# Antibody variants against an HxlR-family transcriptional regulator

The target is a DNA-binding transcriptional regulator of the HxlR family.

Target sequence: MRKPVETATRVCPVEVATAVLGGAWKLTIVKHLLEKPYRYGQLCRALPLAPPRSLTRQLRELEEDGIVRREVYAEVPPKVEYSLTPLGDSLAPIVDQINAWGKSYPQ

Starting antibody Fv, numbered sequentially along each chain: VH: QVQLVQSGAEVKKPGASVKVSCKASGYNVLLNEMHWVRQAPGQGLEWMGRIDLFRGKTKYAPRLQDRVTMTRDTSTSTVYMELSSLRSEDTAVYYCARDTGRIGAKLDYWGQGTTVTVSS VL: DVVMTQSPLSLPVTLGQPASISCKSSQSVVYSDDISLLNWFQQRPGQSPRRLIYEASKRDSGVPDRFSGSGSGTDFTLKISRVEAEDVGVYYCMQTFYPDPTFGQGTRLEIK

This is the structural model for those sequences.
């Protein structure tokens, strides 16, 4: 378990959620993966404001926390896809509600 | 406490089918996956496949995919593995093992095993 | 397909002496600089497998500190610093770097 997540389990469930899903891009990554699997380059194009190093780090953290699955297919060149785990899929109603709230945020 | 409790031993004839159950408790089973692994007498461990309990999606080992079916009953937190067209080579202990999706918590708890004997 | 190769396949050991089991993967299982997705299991006679080590070197809950794992990349070792009678059984390595886990052939540890 990543240390921020482990620490949060001793505080409260909201802090567990923020430790797992916190960061500028993680919820947006999950939103895209709820629609279909993505390769790394497709995620870069879907999140053009995310610096590649930040995107790579946040994908790794999502995988470590059990939200995202990384699959490697043996072909030439190798195909690497990101998709959601069962735990990641369970975020669908949460992501929908966060998205709806964001639409209503005063501009 | 995590528990995986499997159904009892079975004796089958060649050509029959067997369905082994694995009931899970002590964790949120619906947000996890379950693997099936078998072990022939005196032999090593052979991965058979996995099932996603949230969506019911499956992936089977290519060698077995024509004969294996995995299902779940979310209301009883139970996973099933069915193996058809049984042969003597299918005589083994069959295990279920959980997968939480986290990189440090895959196949971390196993059921007690179910002995399936295929003999004429 | 990632092939896991263990050696030795049979390991007779005198009580109180150290034991060492090797596992080699056909492909790297390095997840990050500090993490290799290599696990060690113990199967005592008549029992189901029990996880001892995960991420190459981390002991699972309740595992005695005489068990240790080391290695990275493709070469891994399980060590028992002082073998006890309860350590009799078969030991398996397993990778979880790829979605489909694969197991080593097993190493049978027996007391001389």
């Amino acid at each position: 378990m990543r240390k921020p997540v482990e620490t949060a389990t001793r505080v409260c469930p909201v802090e567990v959620a923020t430790a797992v899903l916190g960061g500028a891009w993680k919820l947006t990554i999950v939103k895209h993966l709820l629609e279909k699997p993505y390769r790394y380059g497709q995620l870069c194009r879907a999140l053009p404001l995310a610096p590649p190093r930040s995107l790579t780090r946040q994908l790794r953290e999502l995988e470590e926390d059990g939200i995202v699955r990384r699959e490697v297919y043996a072909e030439v060149p190798p195909k690497v896809e990101y998709s959601l785990t069962p735990l990641g899929d369970s975020l669908a109603p949460i992501v929908d509600q966060i998205n709806a709230w964001g639409k209503s945020y005063p501009q | 406490q995590v528990q995986l409790v499997q159904s009892g031993a079975e004796v089958k004839k060649p050509g029959a089918s067997v369905k082994v159950s694995c009931k899970a408790s002590g964790y949120n089973v619906l947000l996890n996956e379950m693997h099936w692994v078998r072990q022939a007498p005196g032999q090593g461990l052979e991965w058979m496949g996995r099932i996603d309990l949230f969506r019911g999606k499956t992936k089977y080992a290519p060698r077995l995919q024509d004969r294996v079916t995995m299902t779940r009953d979310t209301s009883t937190s139970t996973v099933y593995m069915e193996l058809s067209s049984l042969r003597s080579e299918d005589t083994a202990v069959y295990y279920c093992a959980r997968d939480t999706g986290r990189i440090g918590a895959k196949l971390d708890y196993w059921g007690q095993g179910t002995t399936v004997t295929v003999s004429s | 397909d990632v092939v896991m190769t263990q050696s030795p396949l049979s390991l007779p050991v005198t009580l109180g002496q150290p034991a060492s089991i090797s596992c080699k993967s056909s492909q790297s299982v390095v997840y990050s600089d500090d993490i290799s997705l290599l696990n060690w299991f113990q199967q005592r006679p008549g029992q189901s497998p029990r996880r001892l080590i995960y991420e190459a070197s981390k002991r699972d809950s309740g595992v005695p500190d005489r068990f240790s794992g080391s290695g990275s990349g493709t070469d891994f070792t399980l060590k028992i610093s002082r073998v006890e009678a309860e350590d009799v059984g078969v030991y398996y390595c397993m990778q979880t770097f790829y979605p489909d886990p694969t197991f080593g052939q097993g190493t049978r540890l027996e007391i001389k």

Every structure and binding outcome here is predicted by computation rather than measured.

1. If you make heavy F54L + light F97Y in the starting design, our first baseline, predicted binding stays about the same. In CDR-H2, heavy Phe54 covers target Pro86, Asp89 and Ser90, while the smaller leucine reaches only Pro86. In CDR-L3, light Phe97 rests against target Arg70, which tyrosine only grazes. New contacts may compensate, including a hydrogen bond from heavy Arg55 to the backbone of target Leu84. Neither mutation is kept.

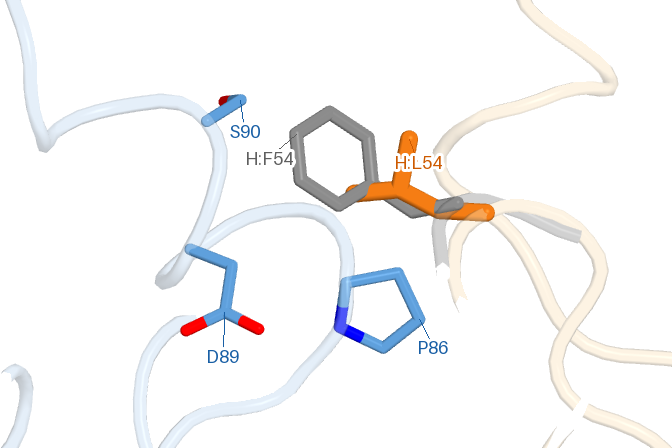
Heavy F54L beside target Pro86, Asp89 and Ser90, with the old side chain gray, the new one orange and target residues blue. The close-ups each come from a single predicted structure, whose polar contacts are dashed; the text counts only contacts that most of the models share.

2. Swapped into the baseline, heavy L30F + light F97Q hardly alters predicted binding. Heavy residue 30, in CDR-H1, only brushes target Pro86 with either side chain. Light Gln97 gives up most of the ring's contact with target Arg70, suggesting that this contact contributes little. The baseline stands.

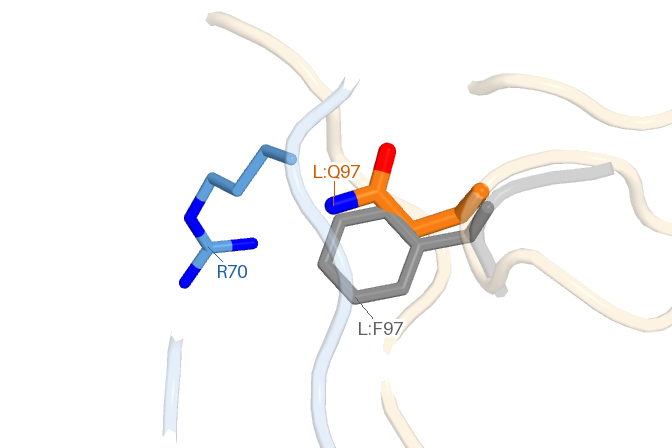
Light F97Q next to target Arg70.

3. Relative to the baseline, heavy D52A lowers predicted affinity and is set aside. Heavy Asp52, in CDR-H2, lies against target Pro86 and near the like charge of target Asp89. Alanine should relieve that repulsion, so the aspartate may offer something more valuable in fit or loop shape. The candidate has no reliable pose in which to check this.

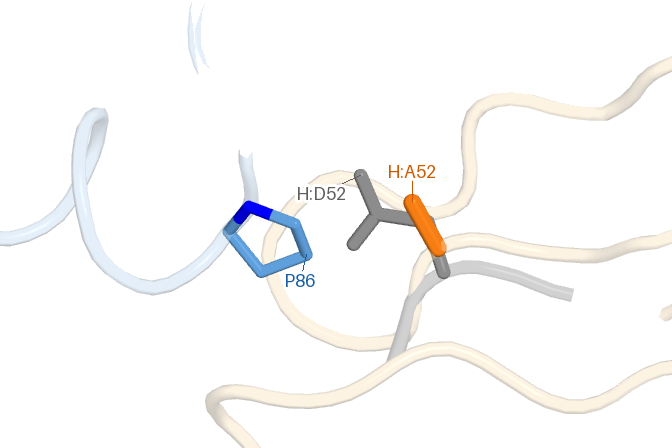
Heavy D52A next to target Pro86.

4. With heavy G101K + light F97Y, the modelled complex weakens greatly, and the pair is dropped. Heavy Gly101, in CDR-H3, skims target Glu63 and Gly66, and light Phe97 meets target Arg70; the new residues cannot be placed confidently. Light Tyr97 is tolerated in candidate 1, so suspicion falls on the long, charged lysine, although it is not tested alone.

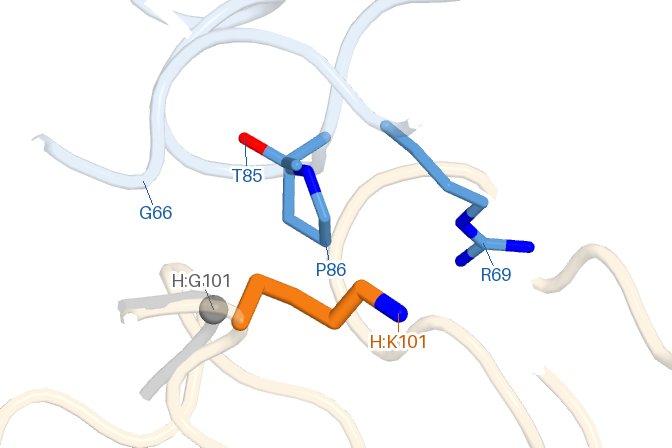
Heavy G101K among target Gly66, Arg69, Thr85 and Pro86.

5. If you make heavy F54L alone, predicted binding roughly holds. Leucine again keeps target Pro86 and releases Asp89 and Ser90, while heavy Arg55 gains its hydrogen bond to the backbone of target Leu84. Hydrophobic cover for the proline therefore seems sufficient here. The baseline retains phenylalanine.

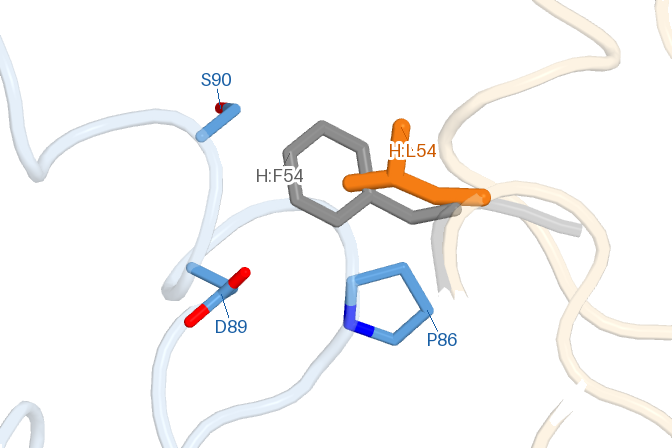
Heavy F54L with target Pro86, Asp89 and Ser90.

6. Introduced into the baseline, heavy R102K impairs predicted binding and is not kept. Heavy Arg102, in CDR-H3, leans on target Asp65, while the lysine's placement is uncertain. Both are positive, so arginine's longer reach or flat guanidinium group may matter beyond its charge.

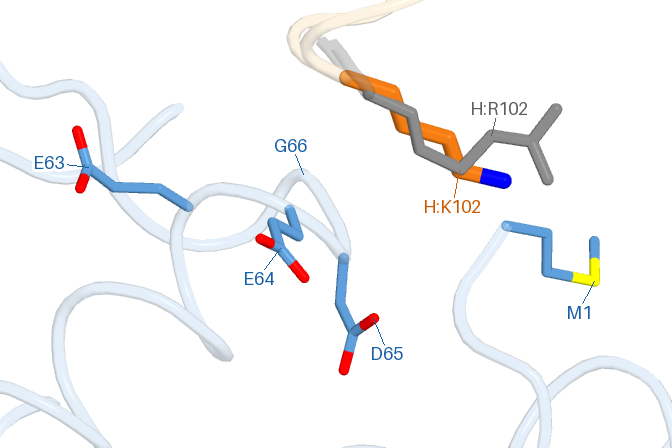
Heavy R102K near target Glu63, Glu64, Asp65 and Gly66.

7. Compared with the baseline, light S32Q reduces computed affinity, so serine stays. Light Ser32, in CDR-L1, makes only glancing contact with target Arg60, and the candidate yields no dependable pose. A longer side chain might be hard to accommodate, but the contacts do not explain the loss.

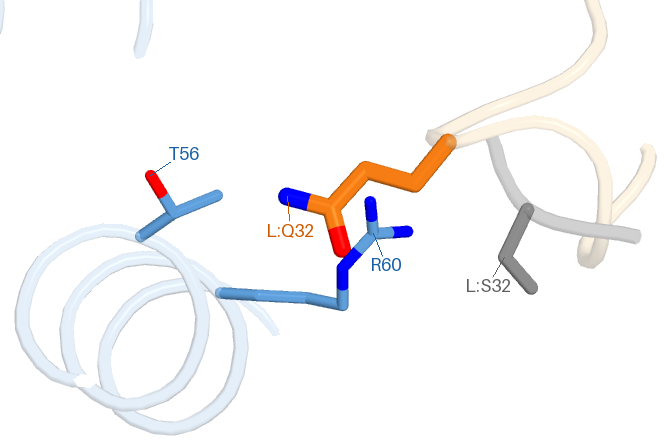
Light S32Q, laid onto the baseline's pose, near target Thr56 and Arg60.

8. Owing to heavy R55Y, the complex is predicted to weaken sharply. Heavy Arg55, in CDR-H2, lies against target Asp89 and forms a salt bridge with it. The new arrangement is unresolved, but neutral tyrosine cannot replace that charge pairing, a likely reason for the drop. Arginine stays.

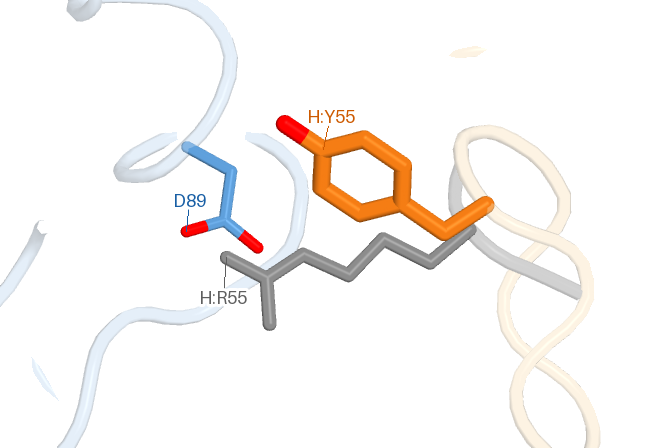
Heavy R55Y beside target Asp89.

9. If you combine heavy F54L + heavy R55Y, predicted binding falls steeply, and the pair is rejected. Both original side chains touch target Asp89, and neither replacement has a trustworthy position. Candidates 5 and 8 separate the effects: leucine alone is tolerated, whereas tyrosine alone is enough for a large loss.

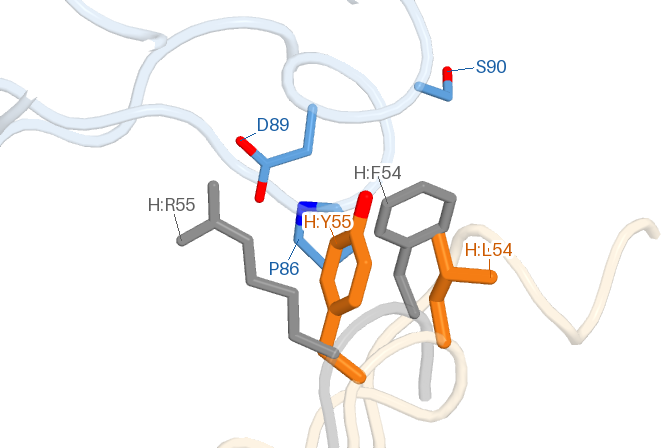
Heavy F54L + heavy R55Y with target Pro86, Asp89 and Ser90.

10. Swapped into the baseline, heavy N32F + heavy F54H worsens modelled binding and is discarded. Heavy residue 32 scarcely reaches target Pro86 before or after. Heavy His54 keeps target Asp89 but loses Pro86 and Ser90, and light Phe97 slips from target Arg70. Since the tolerated leucine keeps the proline covered, uncovering it is a plausible cause, though neither mutation is isolated.

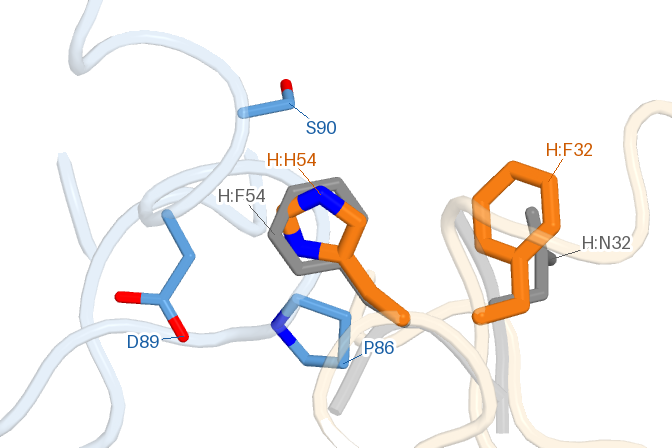
Heavy N32F + heavy F54H around target Pro86, Asp89 and Ser90.

11. Against the baseline, heavy R102Y greatly lowers expected affinity. The arginine beside target Asp65 gives way to a neutral ring whose contacts cannot be assigned reliably. Lysine costs less in candidate 6, suggesting that both charge and shape count near this acidic stretch. The baseline is unchanged.

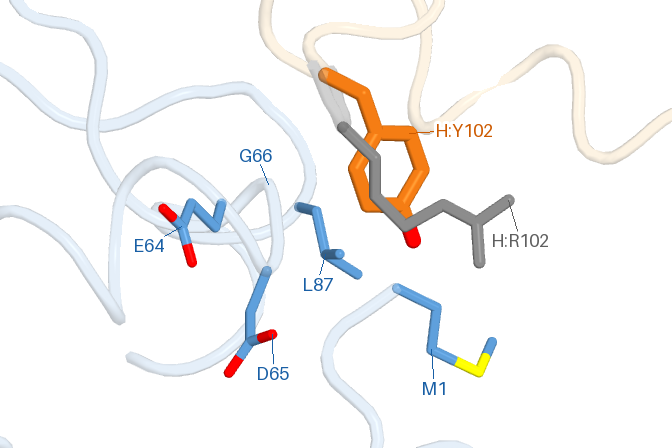
Heavy R102Y near target Glu64, Asp65, Gly66 and Leu87.

12. Owing to heavy R55N, the computed complex becomes much weaker, and the mutation is left behind. No clear pose emerges, but short, neutral asparagine cannot reproduce the salt bridge to target Asp89. An aromatic and a small polar replacement now share an outcome, pointing to a need for arginine's charge and reach.

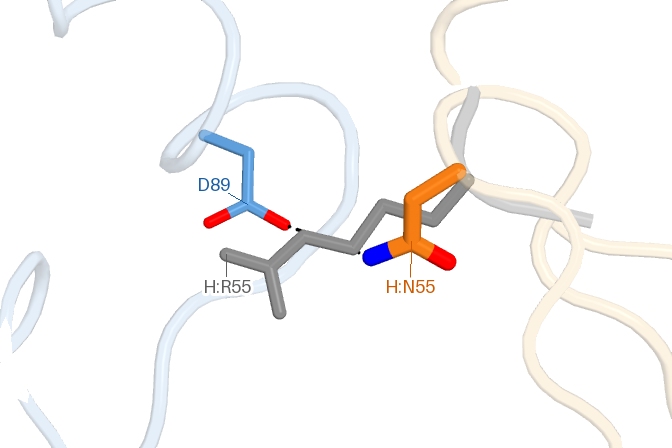
Heavy R55N beside target Asp89.

13. If you make light P99V, predicted binding goes up. Light Pro99, in CDR-L3, touches target Glu71; valine keeps that contact, adds target Tyr73 and forms a backbone-to-backbone hydrogen bond with target Val72. Unlike proline, valine has a backbone NH and favors an extended shape, which probably suits pairing with this target strand. Light Phe97 and Tyr98 also gain target Val72 and Ala74, respectively, although heavy Ile103 loses target Glu64. This candidate becomes the baseline.

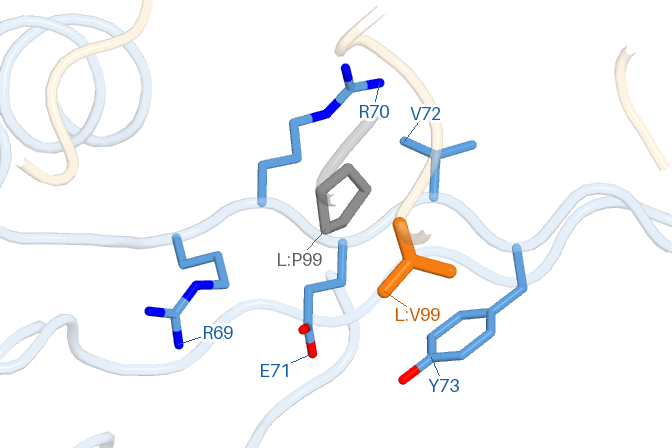
Light P99V alongside target Arg69, Arg70, Glu71, Val72 and Tyr73.

14. Placed in the new baseline, heavy E33R leaves predicted binding essentially unaltered. Heavy Glu33, in CDR-H1, forms a salt bridge with target Arg69 and touches Pro86. Arginine instead sits against the like-charged Arg69 and bridges to target Glu71. Having both charges nearby on the target may let one pairing replace another. Elsewhere, light Tyr31 gains contact with target Arg70, and heavy Arg102 leaves target Asp65. The mutation is not adopted.

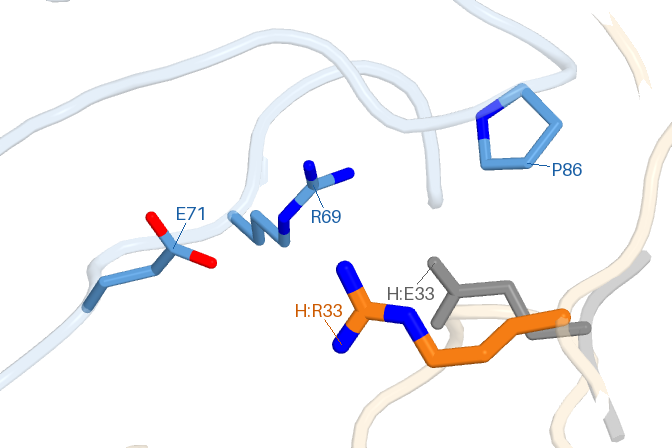
Heavy E33R with target Arg69, Glu71 and Pro86.

15. Relative to the baseline, heavy D52Y lowers modelled affinity and is not retained. Tyrosine keeps target Pro86, adds contact with Thr85, and hydrogen-bonds to target Asp89 and the backbones of Leu84 and Thr85. However, light Tyr31 loses its hold on target Glu64 and the Arg60 backbone, and heavy Lys106 approaches the like charge of target Arg69. The bulky ring may buy local contacts at the expense of the wider fit.

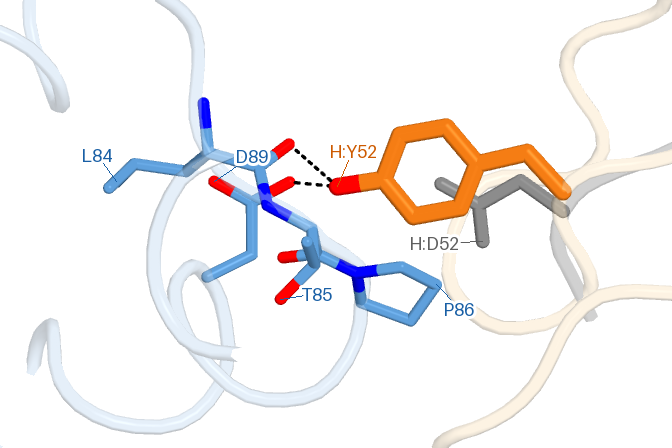
Heavy D52Y among target Leu84, Thr85, Pro86 and Asp89.

16. Owing to heavy G101N + heavy I103L, the complex is predicted to strengthen. Heavy Asn101 settles against Thr85 in a target loop, which glycine only grazes. Heavy Leu103 rests on target Glu64, whereas isoleucine meets Glu63. Modest added bulk and different branching may fit CDR-H3 more closely to the surface, but their contributions cannot be separated. Both mutations join light P99V in the baseline.

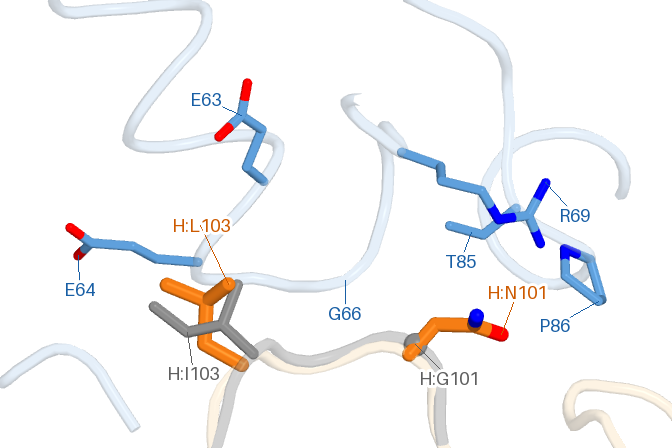
Heavy G101N + heavy I103L near target Glu63, Glu64, Gly66 and Thr85.

17. If you add light D100P, predicted binding rises, and the mutation is carried forward. Neither residue at this CDR-L3 position contacts the target steadily, so the effect appears indirect, perhaps through a stiffer loop or the removal of a charge. Heavy Lys57 gains a salt bridge to target Asp89 and a hydrogen bond to the Leu84 backbone. Heavy Arg50 now presses against target Arg69, while heavy Arg102 releases target Asp65.

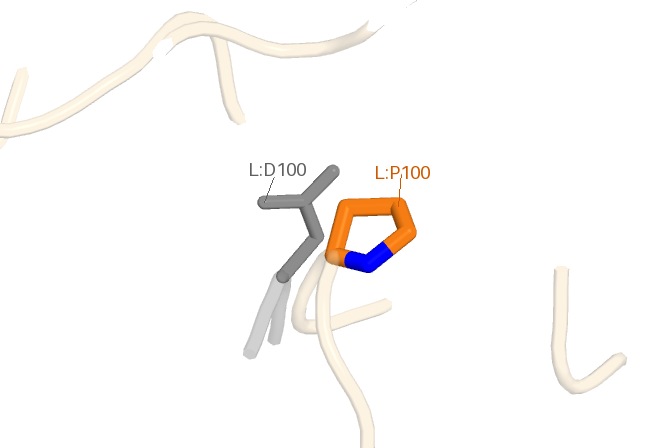
Light D100P, with no target residue close enough to be drawn.

The best design overall is candidate 17, carrying heavy G101N + heavy I103L + light P99V + light D100P. It is predicted to bind far better than the start, and its interface is modelled with confidence.

Final sequence: VH: QVQLVQSGAEVKKPGASVKVSCKASGYNVLLNEMHWVRQAPGQGLEWMGRIDLFRGKTKYAPRLQDRVTMTRDTSTSTVYMELSSLRSEDTAVYYCARDTNRLGAKLDYWGQGTTVTVSS VL: DVVMTQSPLSLPVTLGQPASISCKSSQSVVYSDDISLLNWFQQRPGQSPRRLIYEASKRDSGVPDRFSGSGSGTDFTLKISRVEAEDVGVYYCMQTFYVPPTFGQGTRLEIK

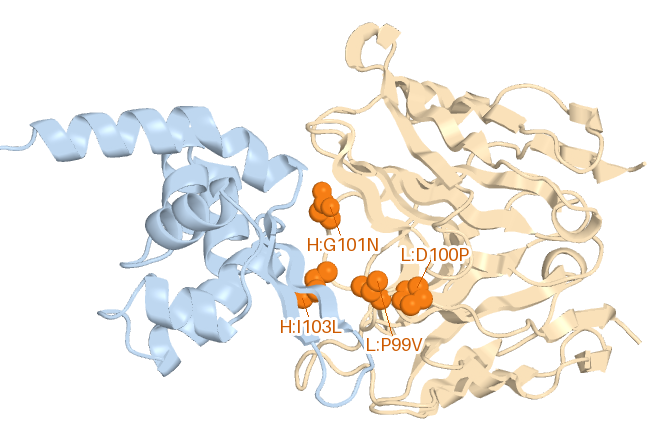
The whole final complex, with the target pale blue, the binder pale orange and side chains that differ from the start as orange spheres.

On the target's helical patch from Pro86 to Ser90, the predictions favor hydrophobic cover next to positive charge. Heavy position 54 accepts phenylalanine or leucine over target Pro86, heavy Leu31 covers target Leu87, and heavy Arg55 and Lys57 pair with target Asp89. Heavy position 52 does better with aspartate than with alanine or tyrosine.

Along the target strand from Arg69 to Tyr73, they favor backbone pairing through light Val99, with aromatic light Tyr98 before it and light Pro100 after it. Heavy Glu33 and Arg50 supply complementary charges, while light position 97 appears permissive. Around target Arg60, Glu63 and Glu64, they favor hydrogen bonds from light Tyr31 and the small light Ser32, plus packing from heavy Leu103, accompanied by heavy Asn101 against target Thr85. Arginine is the preferred residue tried at heavy 102, although its contact with target Asp65 does not persist.

The predictions argue most strongly against neutral replacements for heavy Arg55, tyrosine at heavy 102 and probably lysine at heavy 101. They also discourage adding bulk for local contacts when the rest of the interface loses its fit.